# Substitutions in a minibinder against an ImmA/IrrE family metallo-endopeptidase

The binder covered a patch of strands, loops and short helical stretches on an ImmA/IrrE family metallo-endopeptidase from an unclassified Schaalia. Hydrophobic side chains ran through this patch, with charged and polar groups around them. All structures and binding effects described here were computed, not measured.

Target sequence: MKLHEVEDAIAAHGVDIIETEYVADGIWGCYMKPMRLILVRHGLTHAARTATLLHELEHVKNGDEGHQSPRAEARINRRVARTLIAPDDWAAATRAHMQPTVEGLAVELDVPVWVVVAYVESLSLFM

Starting binder, 67 residues: KSEENIEALRAIVKLFKENPGKAAEELAKFLESSKPGEIVDGLKEIVENEDDEDKKKLIKVLIKKLQ

Computed backbone of the complex, before any changes:
């Protein structure tokens, strides 16, 4: 999905997106259901913003409020990864590298490293 | 009363940096027990006394969403 498509889907749910600098390191985004608001970290790259907002959109769709378990977060991350990485693009990227690294694949696929990790995890769970 | 509400709002605002999800939950509970106008007034007072520009920007966003 493209960034504008993710943003349009969030808007279709009546949720606003606001950038903030008042977040601790390691926090990229948060969905606040009572306020119908997603806070997203200021200064994310285009790829990082897209992946972050798609993650928060999953919380919007689920109607999630407050803290979620690590297992629930990991499930969302795998869904995000499967949405952002097409199987054909994955196959091409892995063929393009003699020894593919997670970092190299992230650059090739134009996604954050955590998205590549989640994609690999999603493949392992189907074995 | 009013002073207790402002102290509770200060605690919630502090929490936004480290745990915005939890902070949003606490603010929602506060909204259930108070009028939105009282919460907006408390947040405006906190903004007036705050030196952290990033924190002030967040509080102003919250005020706008509650009005």
């Amino acid at each position: 999905m493209k960034l504008h498509e993710v943003e349009d889907a969030i808007a279709a749910h009546g949720v606003d997106i606001i950038e903030t600098e008042y977040v601790a390191d390691g926090i990229w985004g948060c969905y606040m259901k009572p306020m119908r608001l997603i806070l997203v970290r200021h200064g994310l790259t285009h790829a990082a913003r897209t992946a972050t907002l798609l993650h928060e959109l999953e919380h919007v769709k689920n109607g999630d409020e407050g803290h979620q378990s690590p297992r629930a977060e990991a499930r969302i991350n795998r869904r995000v990864a499967r949405t952002l990485i097409a199987p054909d693009d994955w196959a091409a990227a892995t063929r393009a590298h003699m020894q593919p690294t997670v970092e190299g694949l992230a650059v090739e696929l134009d996604v954050p490293v955590w998205v590549v990790v989640a994609y690999v995890e999603s493949l392992s769970l189907f074995m | 009363k009013s002073e207790e509400n402002i102290e509770a709002l200060r605690a919630i605002v502090k929490l936004f940096k480290e745990n915005p999800g939890k902070a949003a939950e606490e603010l929602a509970k506060f909204l259930e027990s108070s009028k939105p106008g009282e919460i907006v007034d408390g947040l405006k007072e906190i903004v007036e006394n705050e030196d952290d520009e990033d924190k002030k920007k967040l509080i102003k966003v919250l005020i706008k969403k509650l009005q």

Binder helices 1 and 4 flanked target Tyr22. Helix 2 lay across target Cys30, Met32, Pro34 and Met35 and reached the loop around target Gly66. Each step modified the best design so far and was compared with it.

## Helix 4 and the target strands

Step 1 changed binder Glu25 to Arg and Leu58 to Asp, and the variant heavily underperformed in silico. Glu25 had touched target Gly66, while Leu58 had rested against target Tyr22 and Leu39. No reliable complex was predicted afterwards, plausibly because a carboxylate is costly to bury among hydrophobic groups.

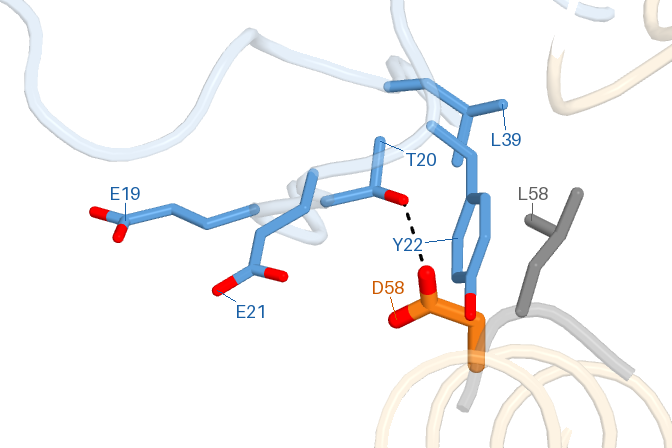
Binder Leu58 to Asp near target Tyr22 and Leu39, with the old side chain gray, the new one orange and target residues blue. Throughout, dashed lines are the polar contacts of just the one model drawn; the text counts only contacts that most of the models share.

Step 2 combined binder Lys17 to Gln, Ala24 to Lys, Glu25 to Trp and Lys65 to Glu, giving a design expected to be a much weaker binder. Its placement was uncertain. Lys65 had formed a salt bridge with target Asp16, so reversing its charge may have introduced repulsion. Lys24 also put a long, charged chain where alanine had met target Met32.

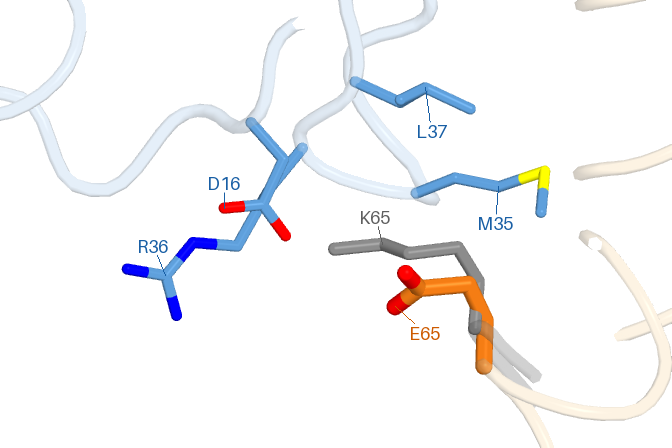
Binder Lys65 to Glu near target Asp16 and Met35, with the variant laid onto the earlier pose.

## Helix 2 and the neighboring end of helix 1

In step 3, binder Ala24 to Thr and Leu31 to Met outperformed the starting design in silico. Thr24 kept the contact with target Met32 and added Pro34 and Gly66. Met31 reached target Pro34, whereas leucine had lacked a steady partner, and binder Glu25 gained a hydrogen bond to the target His67 backbone. Fuller coverage of the proline probably helped, and both substitutions were carried forward.

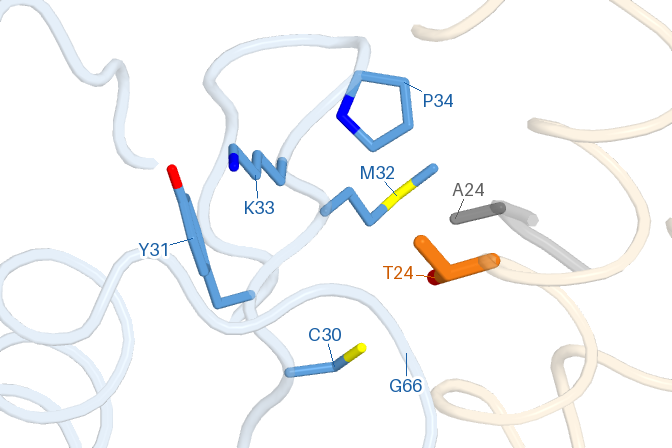
Binder Ala24 to Thr beside target Met32, Pro34 and Gly66.

Binder Gly21 to His and Glu26 to Val followed in step 4, and the result was expected to be a weaker binder. His21 settled against target Cys30 and Gly66, which glycine had only grazed, while position 26 stayed off the interface. However, binder Met31 lost target Pro34 and binder Leu62 lost target Met32, possibly outweighing the gain.

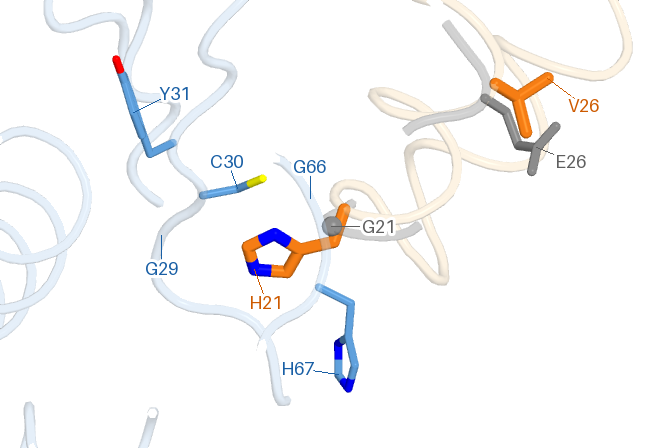
Binder Gly21 to His and Glu26 to Val, shown with target Cys30, Gly66 and His67.

With binder Lys17 to Glu, Glu18 to Trp, Thr24 to Val and Met31 to Lys, step 5 underperformed in silico by a wide margin. No dependable pose emerged. The substitutions altered both side chains covering target Pro34 from positions 24 and 31, as well as the lysine lying along target Tyr22, Val23 and Ala24, so no single cause could be assigned.

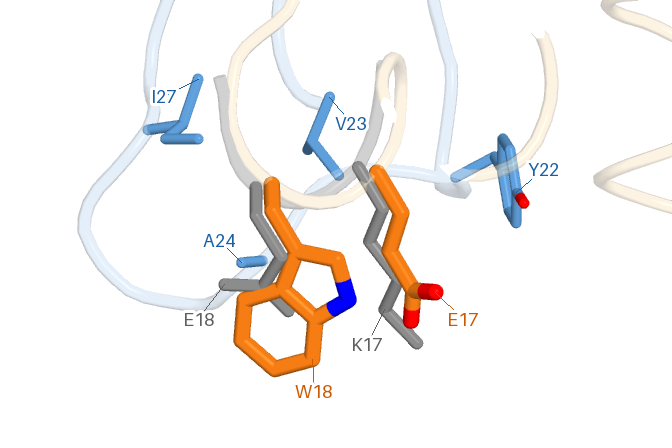
Binder Lys17 to Glu and Glu18 to Trp beside target Tyr22, Val23, Ala24 and Ile27.

## The rim near target Ile18 and His67

Step 6, binder Lys14 to Arg and Val61 to Thr, performed about equally in silico and was not retained. Arg14 only brushed target Tyr22, as lysine had. Threonine, similar in shape to valine, preserved the contact with target Ile18.

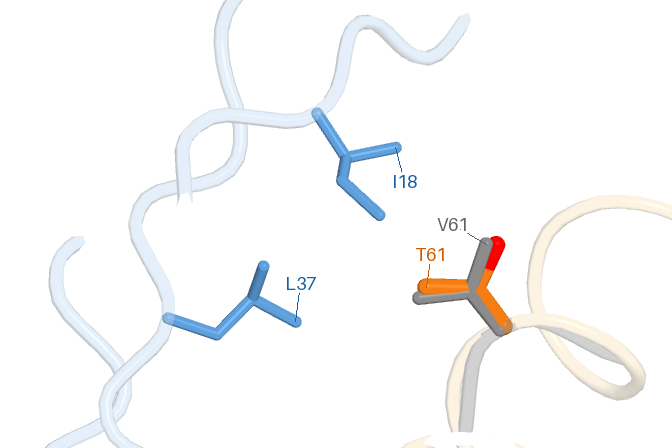
Binder Val61 to Thr beside target Ile18 and Leu37.

Step 7 introduced binder Asn19 to Asp and Lys22 to Glu, with little change in expected binding. Asp19 gained a hydrogen bond to target His67, and Glu22 lay more closely against that residue than lysine had. Polar contacts at a rim compete with water, which may explain the lack of benefit. Neither was kept.

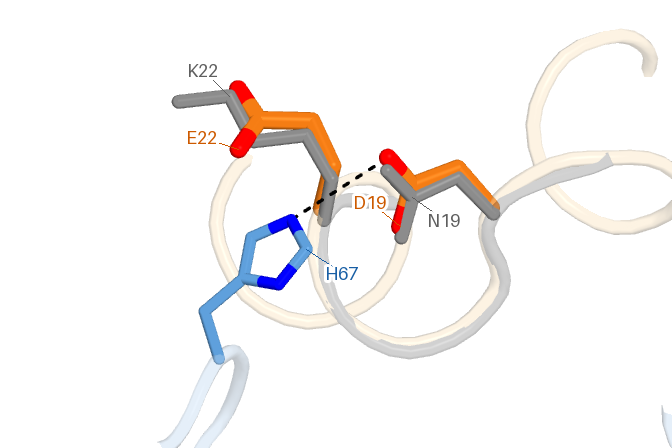
Binder Asn19 to Asp and Lys22 to Glu near target His67.

## The surface around target Tyr22 and Met32

Binder Lys55 to Leu and Leu62 to Met, in step 8, gave a design expected to be a far weaker binder. Leu55 still touched target Tyr22, but position 62 moved from target Met32 to Met35 and the whole binder shifted. Binder Phe16 lost target Met32, and binder Lys17 lost target Val23 and its backbone hydrogen bond with target Ala24. New contacts from binder Pro20 apparently did not compensate.

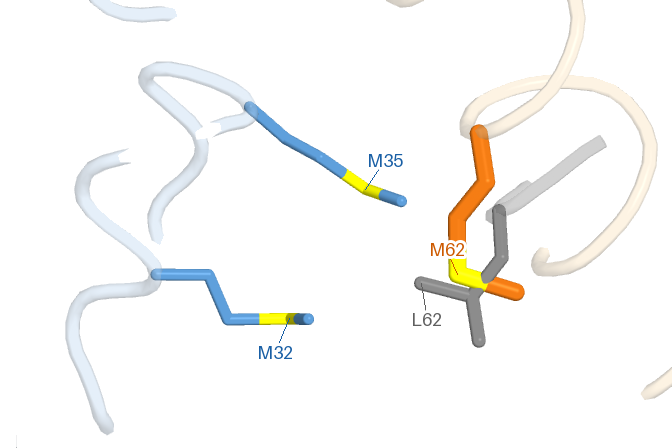
Binder Leu62 to Met near target Met32 and Met35.

Step 9 made binder Phe16 to Gly, Thr24 to Gly, Leu58 to Asn and Leu62 to Trp, and greatly underperformed in silico. The binder could not be placed with confidence. The glycines removed side chains that had covered target Tyr22, Met32 and Pro34, and may also have destabilized their helices. Asn58 put a polar group at a hydrophobic contact.

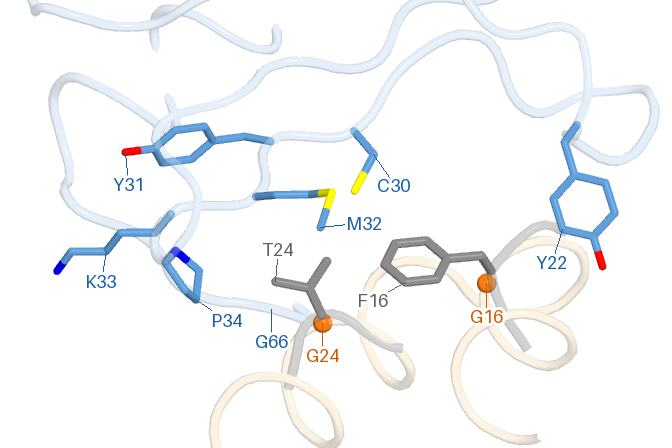
Binder Thr24 to Gly and Phe16 to Gly near target Tyr22, Met32 and Pro34, with the variant laid onto the earlier pose.

In step 10, binder Phe16 to Leu and Lys64 to Arg produced a design expected to be a stronger binder. Leu16 kept target Met32 but gave up Tyr22, and position 64 had no steady target contact before or after. The contacts did not explain the gain. Both substitutions joined the best design so far.

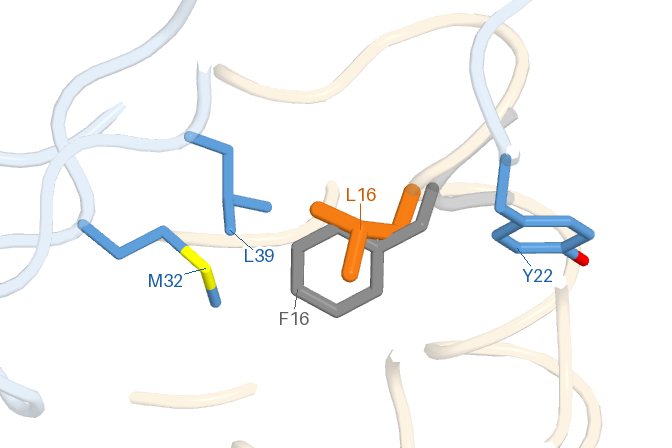
Binder Phe16 to Leu near target Tyr22, Met32 and Leu39.

## Binder position 21 and the target His67 loop

Step 11 brought together binder Gly21 to Tyr, Asp54 to Ala, Leu58 to Ile and Leu62 to Phe, and roughly matched the best design so far in silico. Tyr21 traded glycine's backbone hydrogen bond with target His67 for a bond to the target Gly29 backbone and packing on Cys30, Gly66 and His67. Ala54 removed a like-charge pairing with target Glu21, Ile58 exchanged target Leu39 for Thr20, and Phe62 added target Leu37. Gains and losses may have cancelled, and the set was dropped.

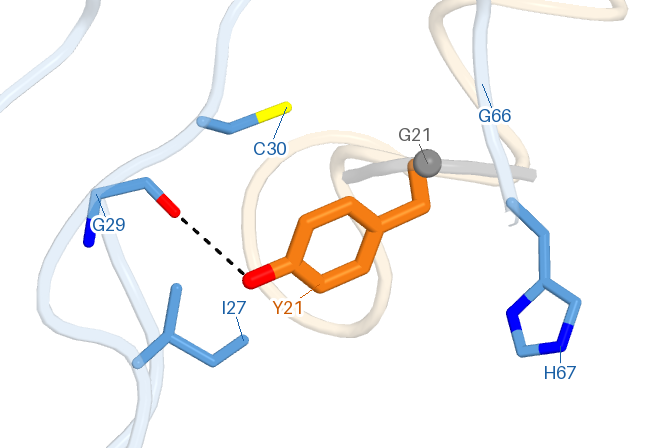
Binder Gly21 to Tyr among target Gly29, Cys30, Gly66 and His67.

Expected binding was also essentially unchanged by binder Gly21 to His and Glu32 to Arg in step 12. His21 covered target Cys30, Gly66 and His67 but lost the backbone hydrogen bond, while Arg32 formed a new salt bridge with target Glu65. As in step 4, a design carrying His21 brought no advantage, and it was not retained.

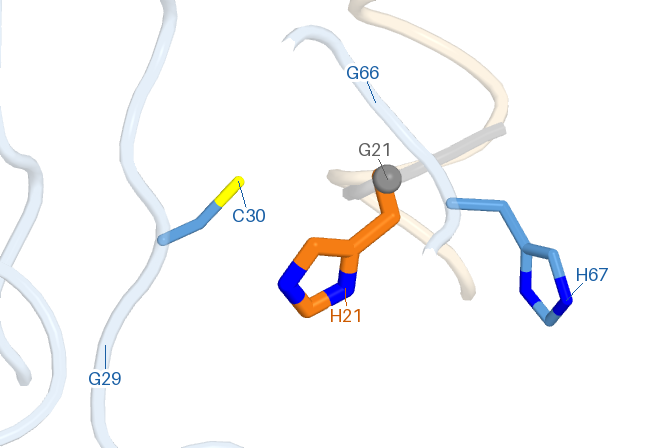
Binder Gly21 to His beside target Cys30, Gly66 and His67.

Step 13 combined binder Glu18 to Tyr, Asn19 to Asp, Gly21 to Lys and Leu66 to Gln, and outperformed the best design so far in silico. Lys21 ran along target Gly66 and His67 to form a salt bridge with Glu73, a partner neither histidine nor tyrosine had engaged. Tyr18 made firmer contact with target Ala24, Asp19 hydrogen-bonded to target His67, and Gln66 stayed against target Met35. The salt bridge was a plausible contributor, but it was not tested alone. All four substitutions were carried forward.

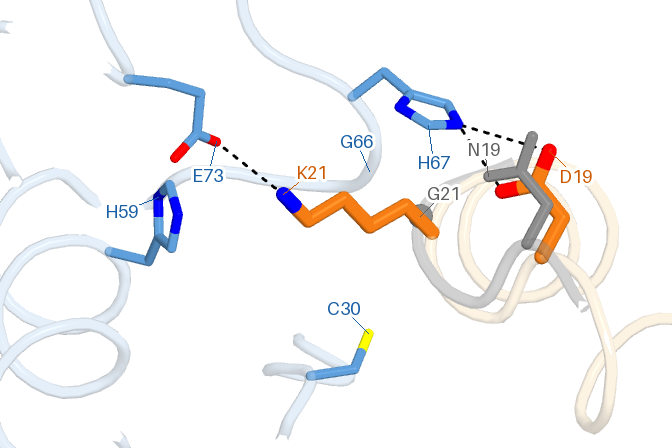
Binder Gly21 to Lys and Asn19 to Asp near target Gly66, His67 and Glu73.

## The target Tyr22 loop and binder position 25

After binder Tyr18 to Trp, Pro20 to Met, Glu25 to Tyr and Lys55 to Asn in step 14, the design was expected to be a much weaker binder. Its pose was unresolved. Pro20 had sat against target Ile27 and Cys30 at the start of helix 2, so replacing its rigid ring may have disturbed both packing and local shape.

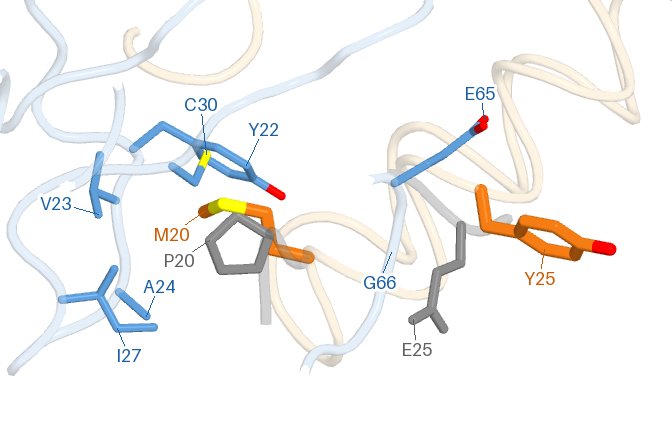
Binder Pro20 to Met and Glu25 to Tyr near target Ile27, Cys30 and Gly66.

Step 15 changed binder Leu16 to Ile, Lys17 to Glu, Glu25 to Gln and Gln66 to Glu, and underperformed in silico. The substituted positions kept their contacts, and Ile16 added target Tyr22, so packing offered no clear explanation. The added negative charge may have suited the acidic target surface poorly.

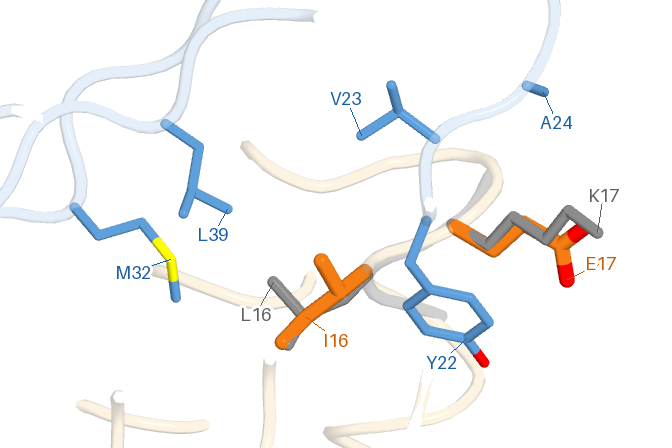
Binder Lys17 to Glu and Leu16 to Ile near target Tyr22, Val23 and Met32.

Binder Lys17 to Thr and Glu25 to Lys, in step 16, underperformed sharply in silico. The shorter Thr17 kept the backbone bond with target Ala24 and hydrogen-bonded to target Tyr22, but lost Val23. Lys25 no longer held target Gly66 or the His67 backbone. Binder Tyr18 and Asp54 also lost contacts, suggesting a looser fit on both loops.

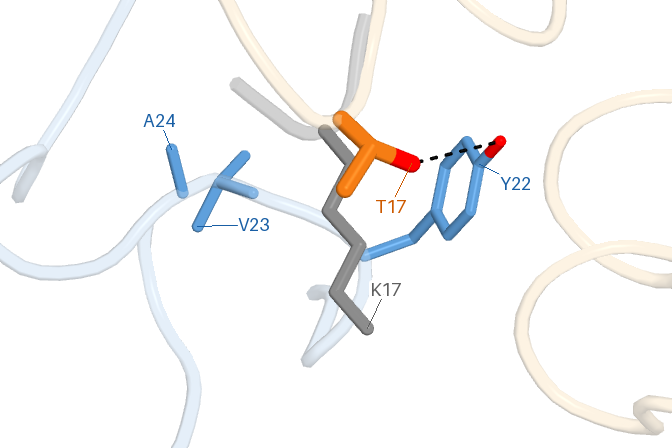
Binder Lys17 to Thr beside target Tyr22, Val23 and Ala24.

## What the target wants from a binder

The best design overall came from step 13 and also carried the substitutions of steps 3 and 10. It far outperformed the starting design in silico, with a confidently predicted interface.

Final binder: KSEENIEALRAIVKLLKYDPKKATEELAKFMESSKPGEIVDGLKEIVENEDDEDKKKLIKVLIRKQQ

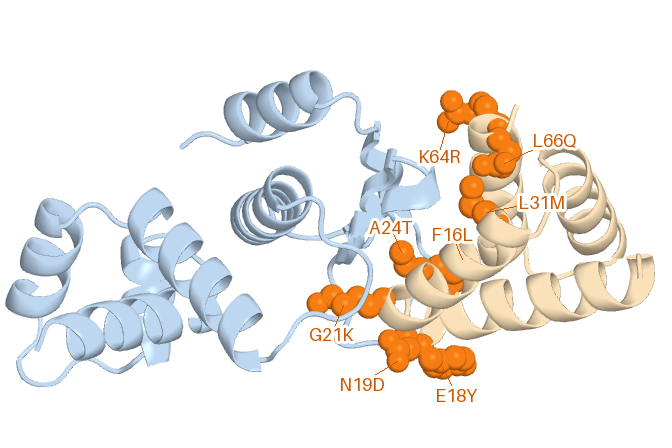
The final complex, with the target pale blue, the binder pale orange and side chains that differ from the start as orange spheres.

The predictions favored a hydrophobic center, with binder Leu16 on target Met32, Pro20 on Ile27 and Cys30, Leu58 on Tyr22 and Leu39, and Leu62 on Met35. A small side chain at binder position 24, threonine here, worked alongside Met31 to cover target Pro34.

Around that center, they favored long lysines: binder Lys17 and Lys55 against target Tyr22, Lys21 paired with target Glu73, and Lys65 paired with target Asp16. Binder Glu25 held the target His67 backbone, and Tyr18 covered target Ala24.

Every variant that replaced binder Lys17, Glu25 or Lys55 was predicted to bind more weakly, as were those with polar residues at position 58 or glycines at 16 and 24. These substitutions always came with others, so their individual costs remained uncertain. The predictions favored avoiding them, and gave little reward to extra rim contacts or aromatic bulk at position 21.